# Computed Sequence Changes in an Antibody Fv Against a Simkania Polyketide Cyclase

The antibody covered a strand-rich face of the target, crowded with lysine, arginine and glutamate side chains and broken by a few greasy patches. Two neighbouring strands and the loop joining them formed one part of this surface, and further strands and a short helical segment completed it. The target was a polyketide cyclase from *Simkania*, and the sequence used may be a single domain of it. Structures and outcomes alike were computed, not measured; they are plausible predictions that remain unverified.

Target sequence: MSIFKWNSEFVVEVEMPLQRVWEYCLDFNNWAKGDKRIEYFSCDTKLDLGAQVKGKIKGRPTFVTILVTNFREYERLDTLTKAPFFKQETTFIIEEMSSEKTKLKQKVHVSSPFTLFMKGFYEKHVTTHKDLFLKGLNS

Starting binder, heavy and light variable domains: VH: EVKLVESGGGLVKPGGSLKLSCAASGFHIQYTEMSWVRQTADKRLEWVASITSRGTTYYSGSVKGRFTISRDIARNILYLQMSSLRSEDTAMYYCARFVEFRGGFTYWGQGTLVTVSA VL: DVVVTQTPLSLPVSLGDQASISCRSSQSLLDSYGENLLEWYLQKPGQSPKLLIYKATNRFSGVPDRFSGSGSGTDFTLKISRVEAEDLGVYYCFQSLHYPYTFGGGTKLEIK

Modelled complex:
């Protein structure tokens, strides 16, 4: 049995104040734009270290849970998602470059016990979410 | 452009007090970790104190209980209130911005000299 | 507290030589995401310290590629492949994983 590990990263600069970029990153519905499997995300608590964000899976009575594993307000958000047959870790890091310009980095790490045959699926999934996330940020 | 300017250094007697200021421009100190780092005459560097974007404060053991880091977000000024000063507090005091994105102190001021002498 | 030990304390070189500076930490500097929170700074005479290397191996913007950082966990190295006059000064390693943050004792790079 082998475990597949996959990583991706992007860095962008946006012509937007830091607080607006930060608020965009904290809204998990922006993460899943175009994901046909997720109906919505909700969180019953203030978003902070240890918060649990629930994603309703379409057509099933189940939720995916995203755990906030690191939280540095205005600077960094780390999360862990566990689902059957995969684990995903996501990091957002931002930096104010000027009053109207913010630098944003996203890192994604995926692991799965069956990842060799599913690499193309995970790459497409993450790329699609990245593209839609960035499109929404720039609108 | 990012700029940090320290002021308020000077000569003070042991046991005295002094308040340092760091005027920041080109960014908002509210959105980042800000720190004081000092350098003694032997060129050793010592991290002194930090304040996070949320306002949580941390101190080195050598200054805890005697120094207070604070900030005025509206004026974009970082402070270091120093009390019960000792001769070993004599140093050049730097204001520095710790940028999580870069993983380090990417911006430093020019420093302000504090001399504690009888 | 994490103790960071830097060697050598003085490093005389001829221009064009390779230089190597060691930094050893009393605790691992590897965070839960596999990043080593170890930095290298250079302070030239009359200037404030400047960031050279962050997260053990990453050159900061504008830093020449003759500078390289390596190592993981507790043992770290800064190398300069061909020393130039502008590289002279005092080098510091710094750990930013654990409060209180701590600097190494410094290494003076100077012409012999």
């Amino acid at each position: 049995m082998s475990i597949f590990k996959w990583n991706s990263e992007f860095v962008v600069e946006v012509e937007m104040p830091l607080q607006r970029v930060w608020e965009y990153c904290l809204d998990f519905n922006n993460w899943a734009k175009g994901d046909k499997r997720i109906e919505y995300f909700s969180c019953d608590t203030k978003l902070d270290l240890g918060a649990q964000v629930k994603g309703k899976i379409k057509g099933r009575p189940t939720f995916v849970t995203i755990l906030v594993t690191n939280f540095r307000e205005y600077e960094r958000l780390d999360t862990l998602t566990k689902a059957p047959f995969f684990k995903q870790e996501t990091t957002f890091i931002i930096e104010e470059m000027s009053s109207e310009k913010t630098k944003l980095k996203q890192k994604v790490h995926v692991s799965s016990p069956f990842t060799l045959f599913m690499k193309g699926f995970y790459e497409k999934h993450v790329t699609t979410h990245k593209d839609l996330f960035l499109k929404g940020l720039n609108s | 452009e990012v700029k940090l300017v320290e002021s308020g250094g000077g000569l003070v007697k042991p046991g005295g007090s002094l308040k340092l200021s760091c005027a920041a421009s080109g960014f908002h100190i509210q959105y980042t970790e800000m720190s004081w780092v000092r350098q003694t005459a032997d060129k050793r560097l010592e991290w002194v104190a930090s304040i996070t974007s949320r306002g949580t404060t941390y101190y080195s053991g050598s200054v805890k209980g005697r120094f207070t880091i604070s900030r005025d977000i509206a004026r974009n000024i970082l402070y270091l209130q120093m009390s019960s000063l000792r001769s070993e507090d004599t140093a050049m005091y730097y204001c520095a911005r710790f940028v999580e994105f870069r993983g380090g102190f990417t911006y430093w001021g020019q420093g302000t000299l504090v001399t504690v002498s009888a | 507290d994490v103790v960071v030990t830097q060697t050598p304390l003085s490093l005389p070189v001829s221009l064009g030589d390779q230089a190597s500076i060691s930094c050893r930490s009393s605790q691992s500097l590897l965070d839960s995401y596999g990043e080593n929170l170890l930095e290298w700074y250079l302070q030239k005479p009359g200037q404030s310290p400047k960031l050279l290397i962050y997260k053990a191996t990453n050159r900061f913007s504008g830093v020449p590629d003759r500078f390289s950082g390596s190592g993981s966990g507790t043992d770290f190295t800064l190398k300069i492949s061909r020393v130039e006059a502008e590289d002279l000064g005092v080098y510091y390693c710094f750990q930013s994983l654990h409060y209180p943050y701590t600097f190494g004792g410094g290494t003076k790079l100077e012409i012999k």

Residues marked HC or LC belong to the binder's heavy or light chain, and all others belong to the target. Numbering is sequential along each chain as shown, not an antibody scheme.

In the starting model, HC Tyr31 packed on Leu18, Tyr74 and Glu96 and hydrogen-bonded to Gln19. HC Phe101 lay against Ile93, Glu95, Lys103 and Lys105. Charge pairs surrounded these contacts: HC Glu33 with Arg72, HC Arg54 with Asp48 and Glu73, HC Glu100 with Arg72 and Arg76, HC Arg102 with Glu95, and LC Glu35 with Lys107.

## 1. HC positions 28, 31, 97 and 98

The first candidate combined histidine 28 to glutamine, tyrosine 31 to phenylalanine, arginine 97 to phenylalanine and phenylalanine 98 to tyrosine, all in HC. HC His28 had hydrogen-bonded to Glu96 through both backbone and side chain, and the side chain of HC Arg97 had bonded to the backbone of Glu96. HC Phe98 had no steady target contact. Predicted affinity was much lower, and the running best was retained. The model gave no reliable placement for the candidate, so its new contacts could not be read, and the loss could not be assigned to any one substitution.

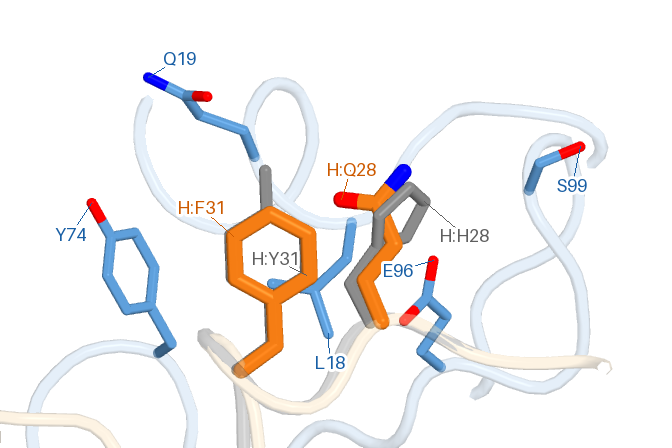
HC tyrosine 31 to phenylalanine and histidine 28 to glutamine, with the variant laid onto the earlier pose: old side chains gray, new ones orange, and target Leu18, Gln19, Tyr74, Glu96 and Ser99 blue. Each close-up shows one of several predicted models, with close polar atoms joined by dashes; the discussion ignores those that don't recur across predictions.

## 2. LC position 35

Next came a single substitution in CDR-L1, LC glutamate 35 to arginine. The glutamate had formed a salt bridge with Lys107. The calculation strongly disfavored the change, which was not carried forward. Again no dependable binding arrangement emerged. The likely reason is charge: arginine would place a positive group where a negative one had faced a lysine.

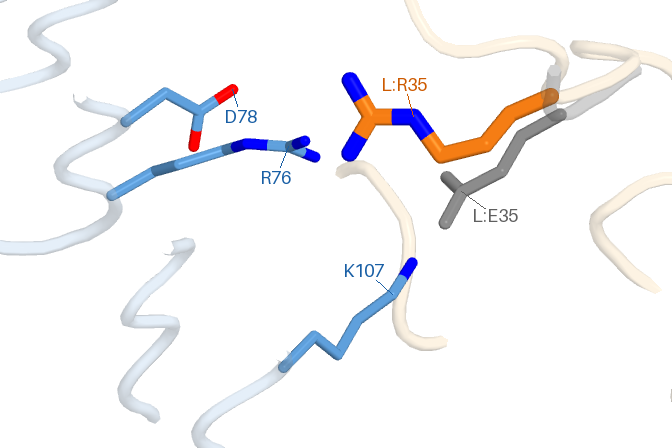
LC glutamate 35 to arginine, with the variant laid onto the earlier pose, near target Arg76, Asp78 and Lys107.

## 3. HC position 100

HC glutamate 100 to methionine altered CDR-H3. The glutamate had made salt bridges with Arg72 and Arg76 and packed on Glu75 and Arg76. Predicted affinity was essentially unchanged, and the running best stayed in place. HC Met100 packed on Arg72 and Glu75 without any salt bridge. Elsewhere, HC Phe27 gained packing on Glu96, while LC Tyr33 lost its packing on Asp78. Nonpolar contact probably offset the lost charge pairing.

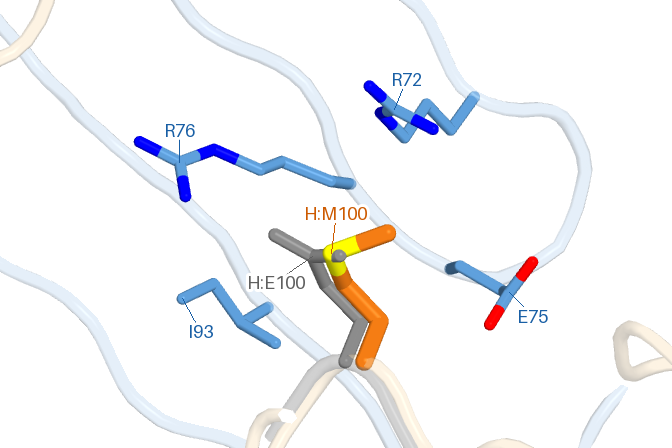
HC glutamate 100 to methionine beside target Arg72, Glu75, Arg76 and Ile93.

## 4. HC position 102

HC arginine 102 to glutamate reversed a charge in CDR-H3. The arginine had paired with Glu95 but lay close to the like-charged Lys103. Predicted affinity was higher, and this candidate became the running best. The new glutamate showed the mirror image, a salt bridge with Lys103 and a like charge near Glu95. One favorable and one unfavorable pairing were thus exchanged for another such set, so the contacts alone do not explain the gain.

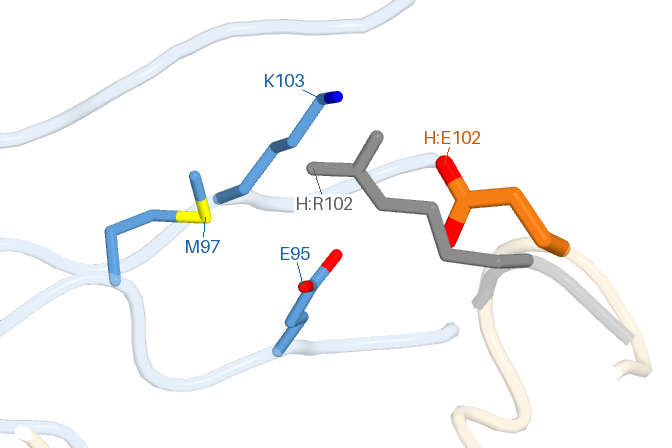
HC arginine 102 to glutamate beside target Glu95, Met97 and Lys103.

## 5. HC positions 27, 31, 53 and 102

This candidate joined four HC substitutions: phenylalanine 27 to leucine, tyrosine 31 to serine, serine 53 to glutamate and glutamate 102 to glycine. HC Phe27 had only grazed Glu96, whereas HC Tyr31 had packed on Leu18 and Tyr74 and bonded to Gln19. HC Ser53 had hydrogen-bonded to the backbone of Glu73 and to Glu75. The combination was strongly disfavored by the calculation and was dropped. The binder settled in a different pose, with HC Ser31 bonded through its backbone to Gln52, HC Glu53 paired with Lys82, and HC Gly102 free of steady contact. Loss of the aromatic anchor at HC 31 may have contributed, but the four effects cannot be separated.

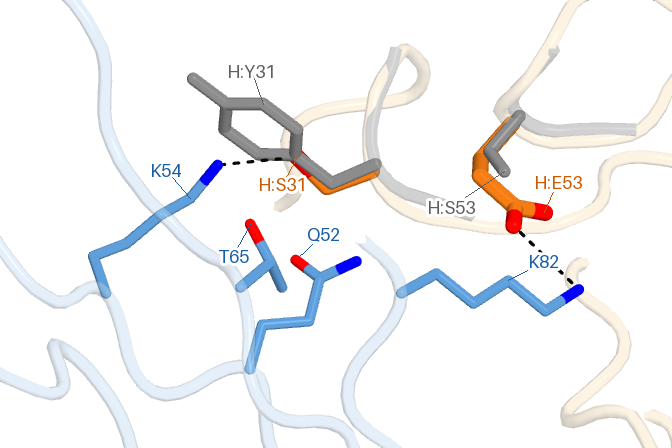
HC tyrosine 31 to serine and serine 53 to glutamate, with the old binder laid onto the new pose, near target Gln52, Lys54, Thr65 and Lys82.

## 6. HC positions 31 and 101, LC positions 33 and 35

Both chains changed here: HC tyrosine 31 to phenylalanine, HC phenylalanine 101 to valine, LC tyrosine 33 to valine and LC glutamate 35 to aspartate. In the running best, HC Phe101 packed broadly on Val11, Ile93, Ile94, Glu95, Lys103, Leu104 and Lys105, and LC Tyr33 packed on and hydrogen-bonded to Asp78. Predicted affinity was lower, leaving the running best as it was. HC Phe31 kept its packing but lost the bond to Gln19; HC Val101 covered fewer residues; LC Val33 lost Asp78; and LC Asp35 only grazed Lys107. Smaller or less polar side chains had probably left contacts unfilled, though no single substitution can be blamed.

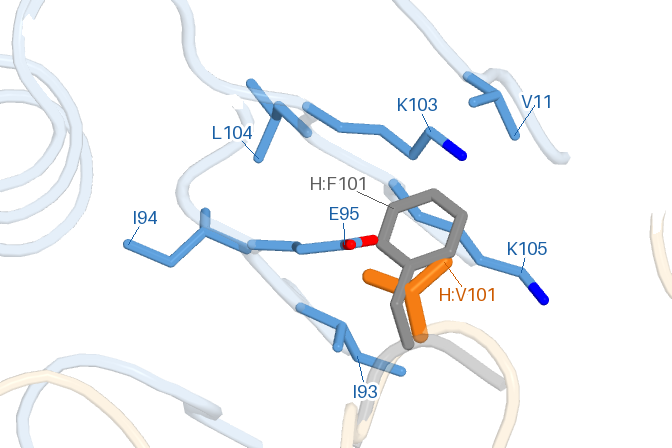
HC phenylalanine 101 to valine beside target Val11, Ile93, Ile94, Glu95, Lys103, Leu104 and Lys105.

## 7. HC position 102

HC glutamate 102 to aspartate kept the negative charge on a shorter side chain. The glutamate had paired with Lys103 while sitting near Glu95. The calculation put the two designs level, and the substitution was not adopted. HC Asp102 remained close to Glu95 but no longer reached Lys103 for a salt bridge. That pairing therefore seems to matter little to the prediction.

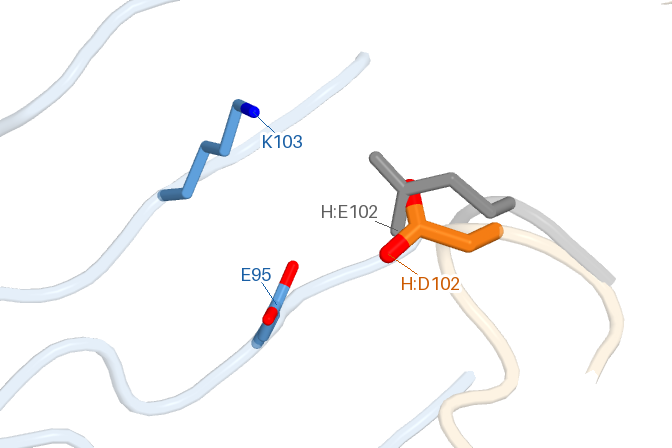
HC glutamate 102 to aspartate beside target Glu95 and Lys103.

## 8. HC position 101

HC phenylalanine 101 to leucine was examined alone. The ring had rested on the broad patch running from Val11 through Ile93 and Ile94 to Lys105. No meaningful change in predicted affinity followed, and the running best was kept. HC Leu101 still packed on Ile93, Glu95, Lys103 and Lys105, but not on Val11, Ile94 or Leu104. A nonpolar side chain without a ring was apparently sufficient here.

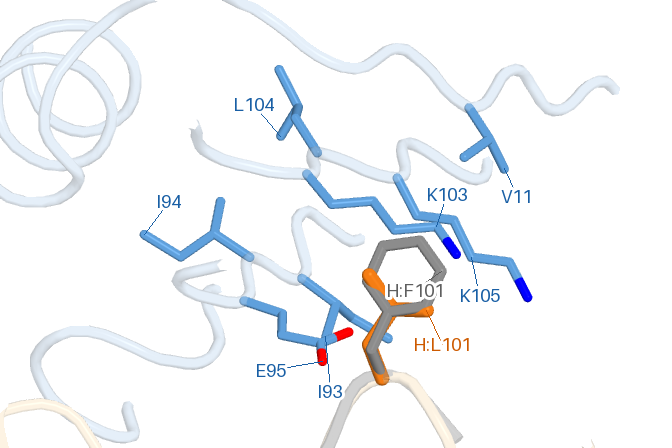
HC phenylalanine 101 to leucine beside target Val11, Ile93, Ile94, Glu95, Lys103, Leu104 and Lys105.

## 9. HC positions 27, 32, 100 and 107

Four HC substitutions were made together: phenylalanine 27 to isoleucine, threonine 32 to isoleucine, glutamate 100 to asparagine and tyrosine 107 to isoleucine. Only HC Glu100 had substantial contacts, including salt bridges with Arg72 and Arg76; the others touched the target lightly. Predicted affinity fell sharply, and the candidate was set aside. With no trustworthy pose, neither the new contacts nor the responsible substitution could be identified.

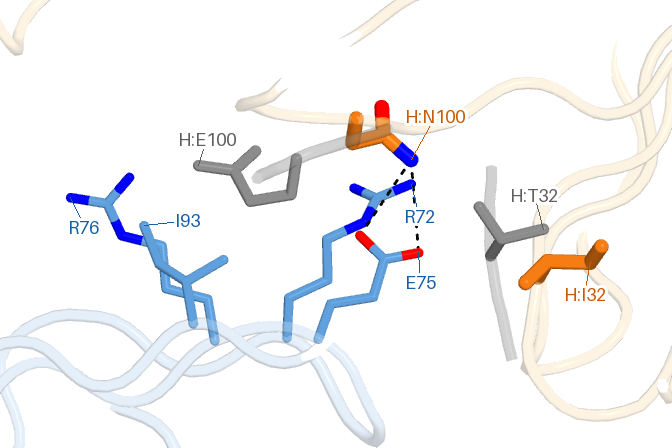
HC glutamate 100 to asparagine and threonine 32 to isoleucine near target Arg72, Glu75, Arg76 and Ile93.

## 10. HC position 31

HC tyrosine 31 to glutamine isolated a position previously changed only in company. The tyrosine had packed on Leu18 and Tyr74 and hydrogen-bonded to Gln19. On its own, the substitution was strongly disfavored by the calculation, so the tyrosine remained. The model again failed to place the binder with confidence. Glutamine is polar and lacks an aromatic ring, which probably suits Leu18 and Tyr74 poorly.

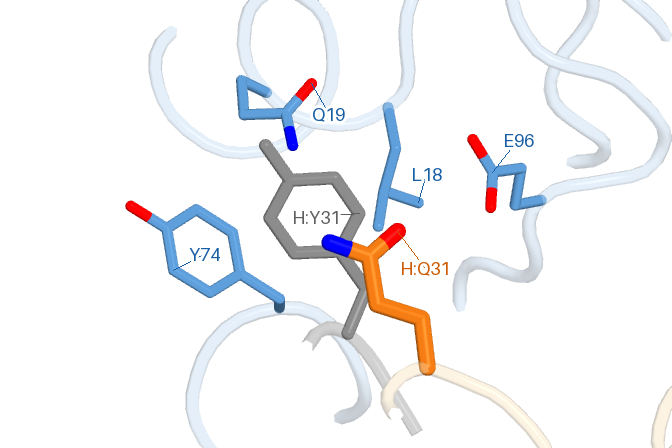
HC tyrosine 31 to glutamine near target Leu18, Gln19, Tyr74 and Glu96.

## 11. HC positions 27, 28, 31 and 32

A run of CDR-H1 residues was replaced in HC: phenylalanine 27 to tyrosine, histidine 28 to glutamine, tyrosine 31 to isoleucine and threonine 32 to valine. HC His28 had held Glu96 by backbone and side-chain hydrogen bonds, and HC Tyr31 had kept its contacts with Leu18, Tyr74 and Gln19. Predicted affinity was far lower, and nothing was carried forward. No new contacts could be assigned. Isoleucine lacks both the ring and the hydroxyl of tyrosine, a possible factor, but the substitutions were not separated.

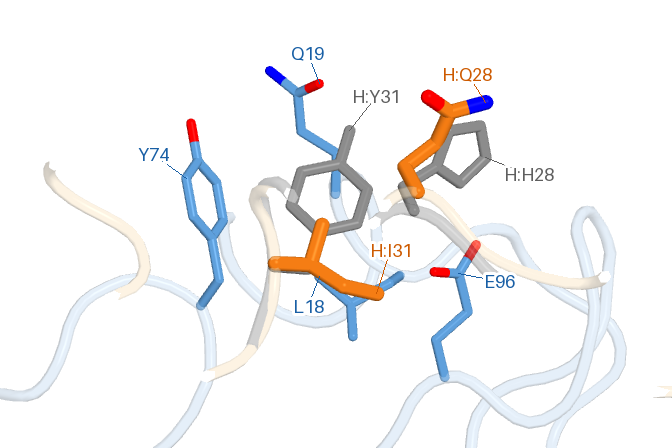
HC tyrosine 31 to isoleucine and histidine 28 to glutamine, with the variant laid onto the earlier pose, near target Leu18, Gln19, Tyr74 and Glu96.

## 12. HC position 101

HC phenylalanine 101 to tyrosine added a hydroxyl to the ring that had packed across Ile93, Ile94 and their neighbours. Predicted affinity was lower, and the phenylalanine was retained. HC Tyr101 packed on Arg76 instead of the former patch. HC Arg97 gained a salt bridge with Glu95, and HC Glu102 one with Lys105, while HC Glu100 lost its pairing with Arg76. The added polarity probably fitted the nonpolar patch less well, and the new salt bridges did not compensate.

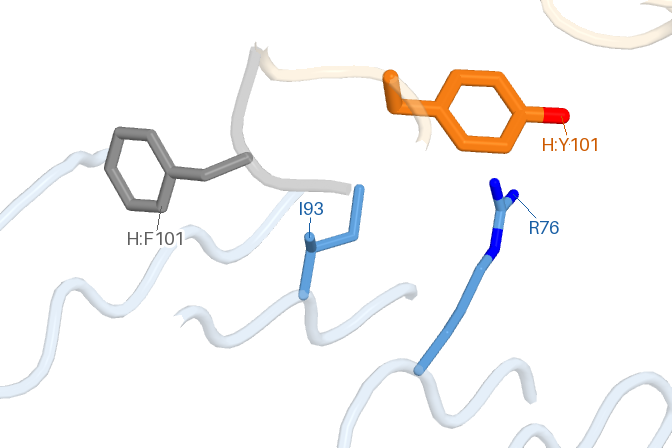
HC phenylalanine 101 to tyrosine, with the old binder laid onto the new pose, near target Arg76 and Ile93.

## 13. HC position 53

HC serine 53 to threonine was a small substitution in CDR-H2. The serine side chain had hydrogen-bonded to the backbone of Glu73 and to Glu75. Predicted affinity was higher, and the threonine entered the running best. It kept the bond to the Glu73 backbone and exchanged the one to Glu75 for packing. The extra methyl group, added without loss of the hydroxyl, may account for the gain.

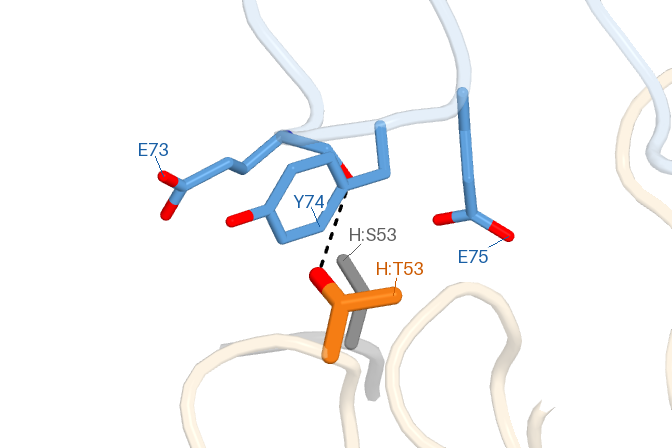
HC serine 53 to threonine beside target Glu73, Tyr74 and Glu75.

## 14. HC positions 28, 99, 100 and 101

The next candidate carried HC histidine 28 to threonine, valine 99 to threonine, glutamate 100 to methionine and phenylalanine 101 to methionine. HC His28 had bonded to Glu96, HC Val99 had packed on Glu95, HC Glu100 had paired with Arg72 and Arg76, and HC Phe101 had covered the Ile93 patch. The combination was favored by the calculation and became the running best. HC Thr28 kept both hydrogen bonds, and HC Thr99 still packed on Glu95. HC Met100 packed on Arg72, Glu75, Arg76 and Ile93, while HC Met101 retained Ile93, Ile94, Glu95, Lys103 and Lys105. HC Gln30 also gained packing on Tyr74. Greater nonpolar contact may have helped, but the gain belongs to the set.

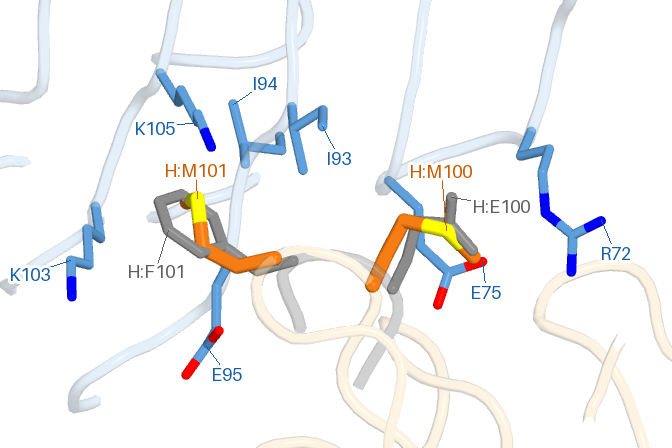
HC phenylalanine 101 to methionine and glutamate 100 to methionine beside target Arg72, Glu75, Ile93, Ile94, Glu95, Lys103 and Lys105.

## 15. HC positions 26, 27 and 98, LC position 33

This candidate paired HC glycine 26 to phenylalanine, phenylalanine 27 to tyrosine and phenylalanine 98 to leucine with LC tyrosine 33 to phenylalanine. The three HC residues had made only marginal contacts. LC Tyr33 had hydrogen-bonded to the backbone of Thr69 and to Asn70, on which it also packed. Predicted affinity was much lower, and the running best stood. LC Phe33 packed on Asn70 and Asp78 without those hydrogen bonds, and HC Met100 lost its packing on Arg76 and Ile93. The missing hydroxyl explains the lost bonds, but the contacts do not clearly explain so large a drop.

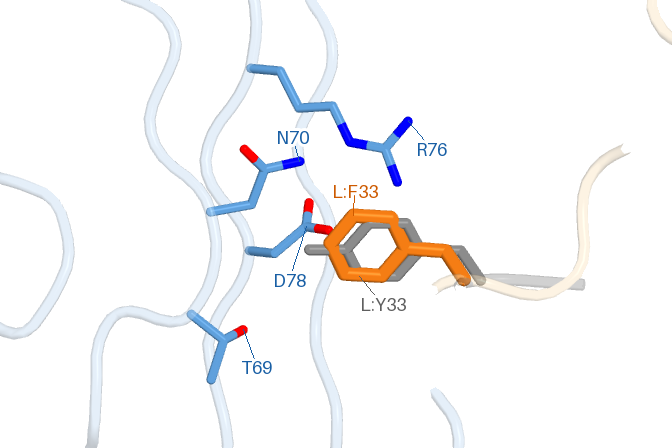
LC tyrosine 33 to phenylalanine beside target Thr69, Asn70, Arg76 and Asp78.

## 16. HC position 31

HC tyrosine 31 to glutamine was repeated in the updated background, where the tyrosine still packed on Leu18 and Tyr74 and bonded to Gln19. The calculation disfavored it strongly once more, and the tyrosine was kept. This time the binder adopted a different pose, with HC Gln31 hydrogen-bonded to the backbone of Cys43, Asp44 and Thr45. Those polar contacts evidently did not replace what the aromatic residue had supplied.

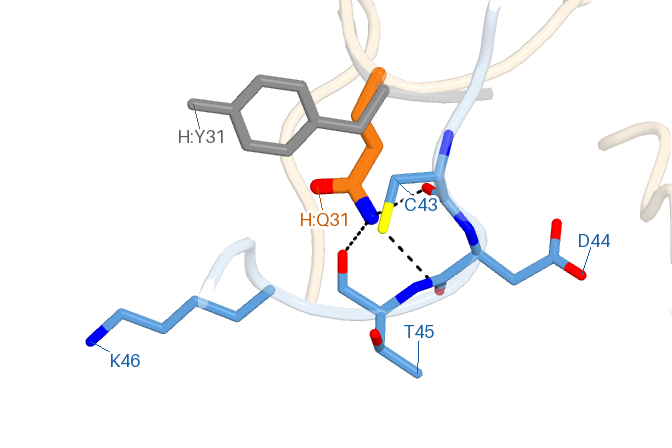
HC tyrosine 31 to glutamine, with the old binder laid onto the new pose, near target Cys43, Asp44, Thr45 and Lys46.

## The final design

The overall best was the candidate from section 14, which combined HC Thr28, Thr53, Thr99, Met100, Met101 and Glu102. Its predicted affinity was much higher than that of the starting design, and its modelled interface was confident.

Final binder, heavy and light variable domains: VH: EVKLVESGGGLVKPGGSLKLSCAASGFTIQYTEMSWVRQTADKRLEWVASITTRGTTYYSGSVKGRFTISRDIARNILYLQMSSLRSEDTAMYYCARFTMMEGGFTYWGQGTLVTVSA VL: DVVVTQTPLSLPVSLGDQASISCRSSQSLLDSYGENLLEWYLQKPGQSPKLLIYKATNRFSGVPDRFSGSGSGTDFTLKISRVEAEDLGVYYCFQSLHYPYTFGGGTKLEIK

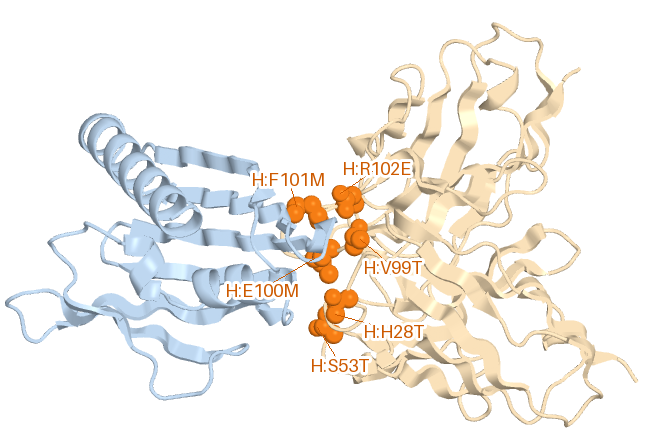
The whole final complex, with the target pale blue, the binder pale orange, and the side chains that differ from the start shown as orange spheres.

## What this target wants from a binder

The predictions most clearly favored tyrosine at HC 31, against Leu18, Tyr74 and Gln19. Glutamine was strongly disfavored there in two backgrounds; phenylalanine, serine and isoleucine appeared only in losing combinations. At HC 101, the patch around Ile93 favored a nonpolar side chain. Leucine matched phenylalanine, tyrosine was worse, and methionine succeeded as part of a set. Methionine at HC 100 was neutral alone and present in the best design, so salt bridges to Arg72 and Arg76 did not appear essential.

Near Glu73 and Glu75, HC 53 favored a small side chain with a hydroxyl, threonine over serine. At HC 102 an acid was preferred to arginine, and its length mattered little. LC 35 called for a negative charge facing Lys107, and arginine there was to be avoided. HC Thr28 preserved the hydrogen bonds to Glu96, although its own contribution was not isolated. The same doubt applies to LC Tyr33, whose replacements came only in losing groups. HC Arg54, paired with Asp48 and Glu73, was never varied; keeping it is a cautious choice, not a tested lesson.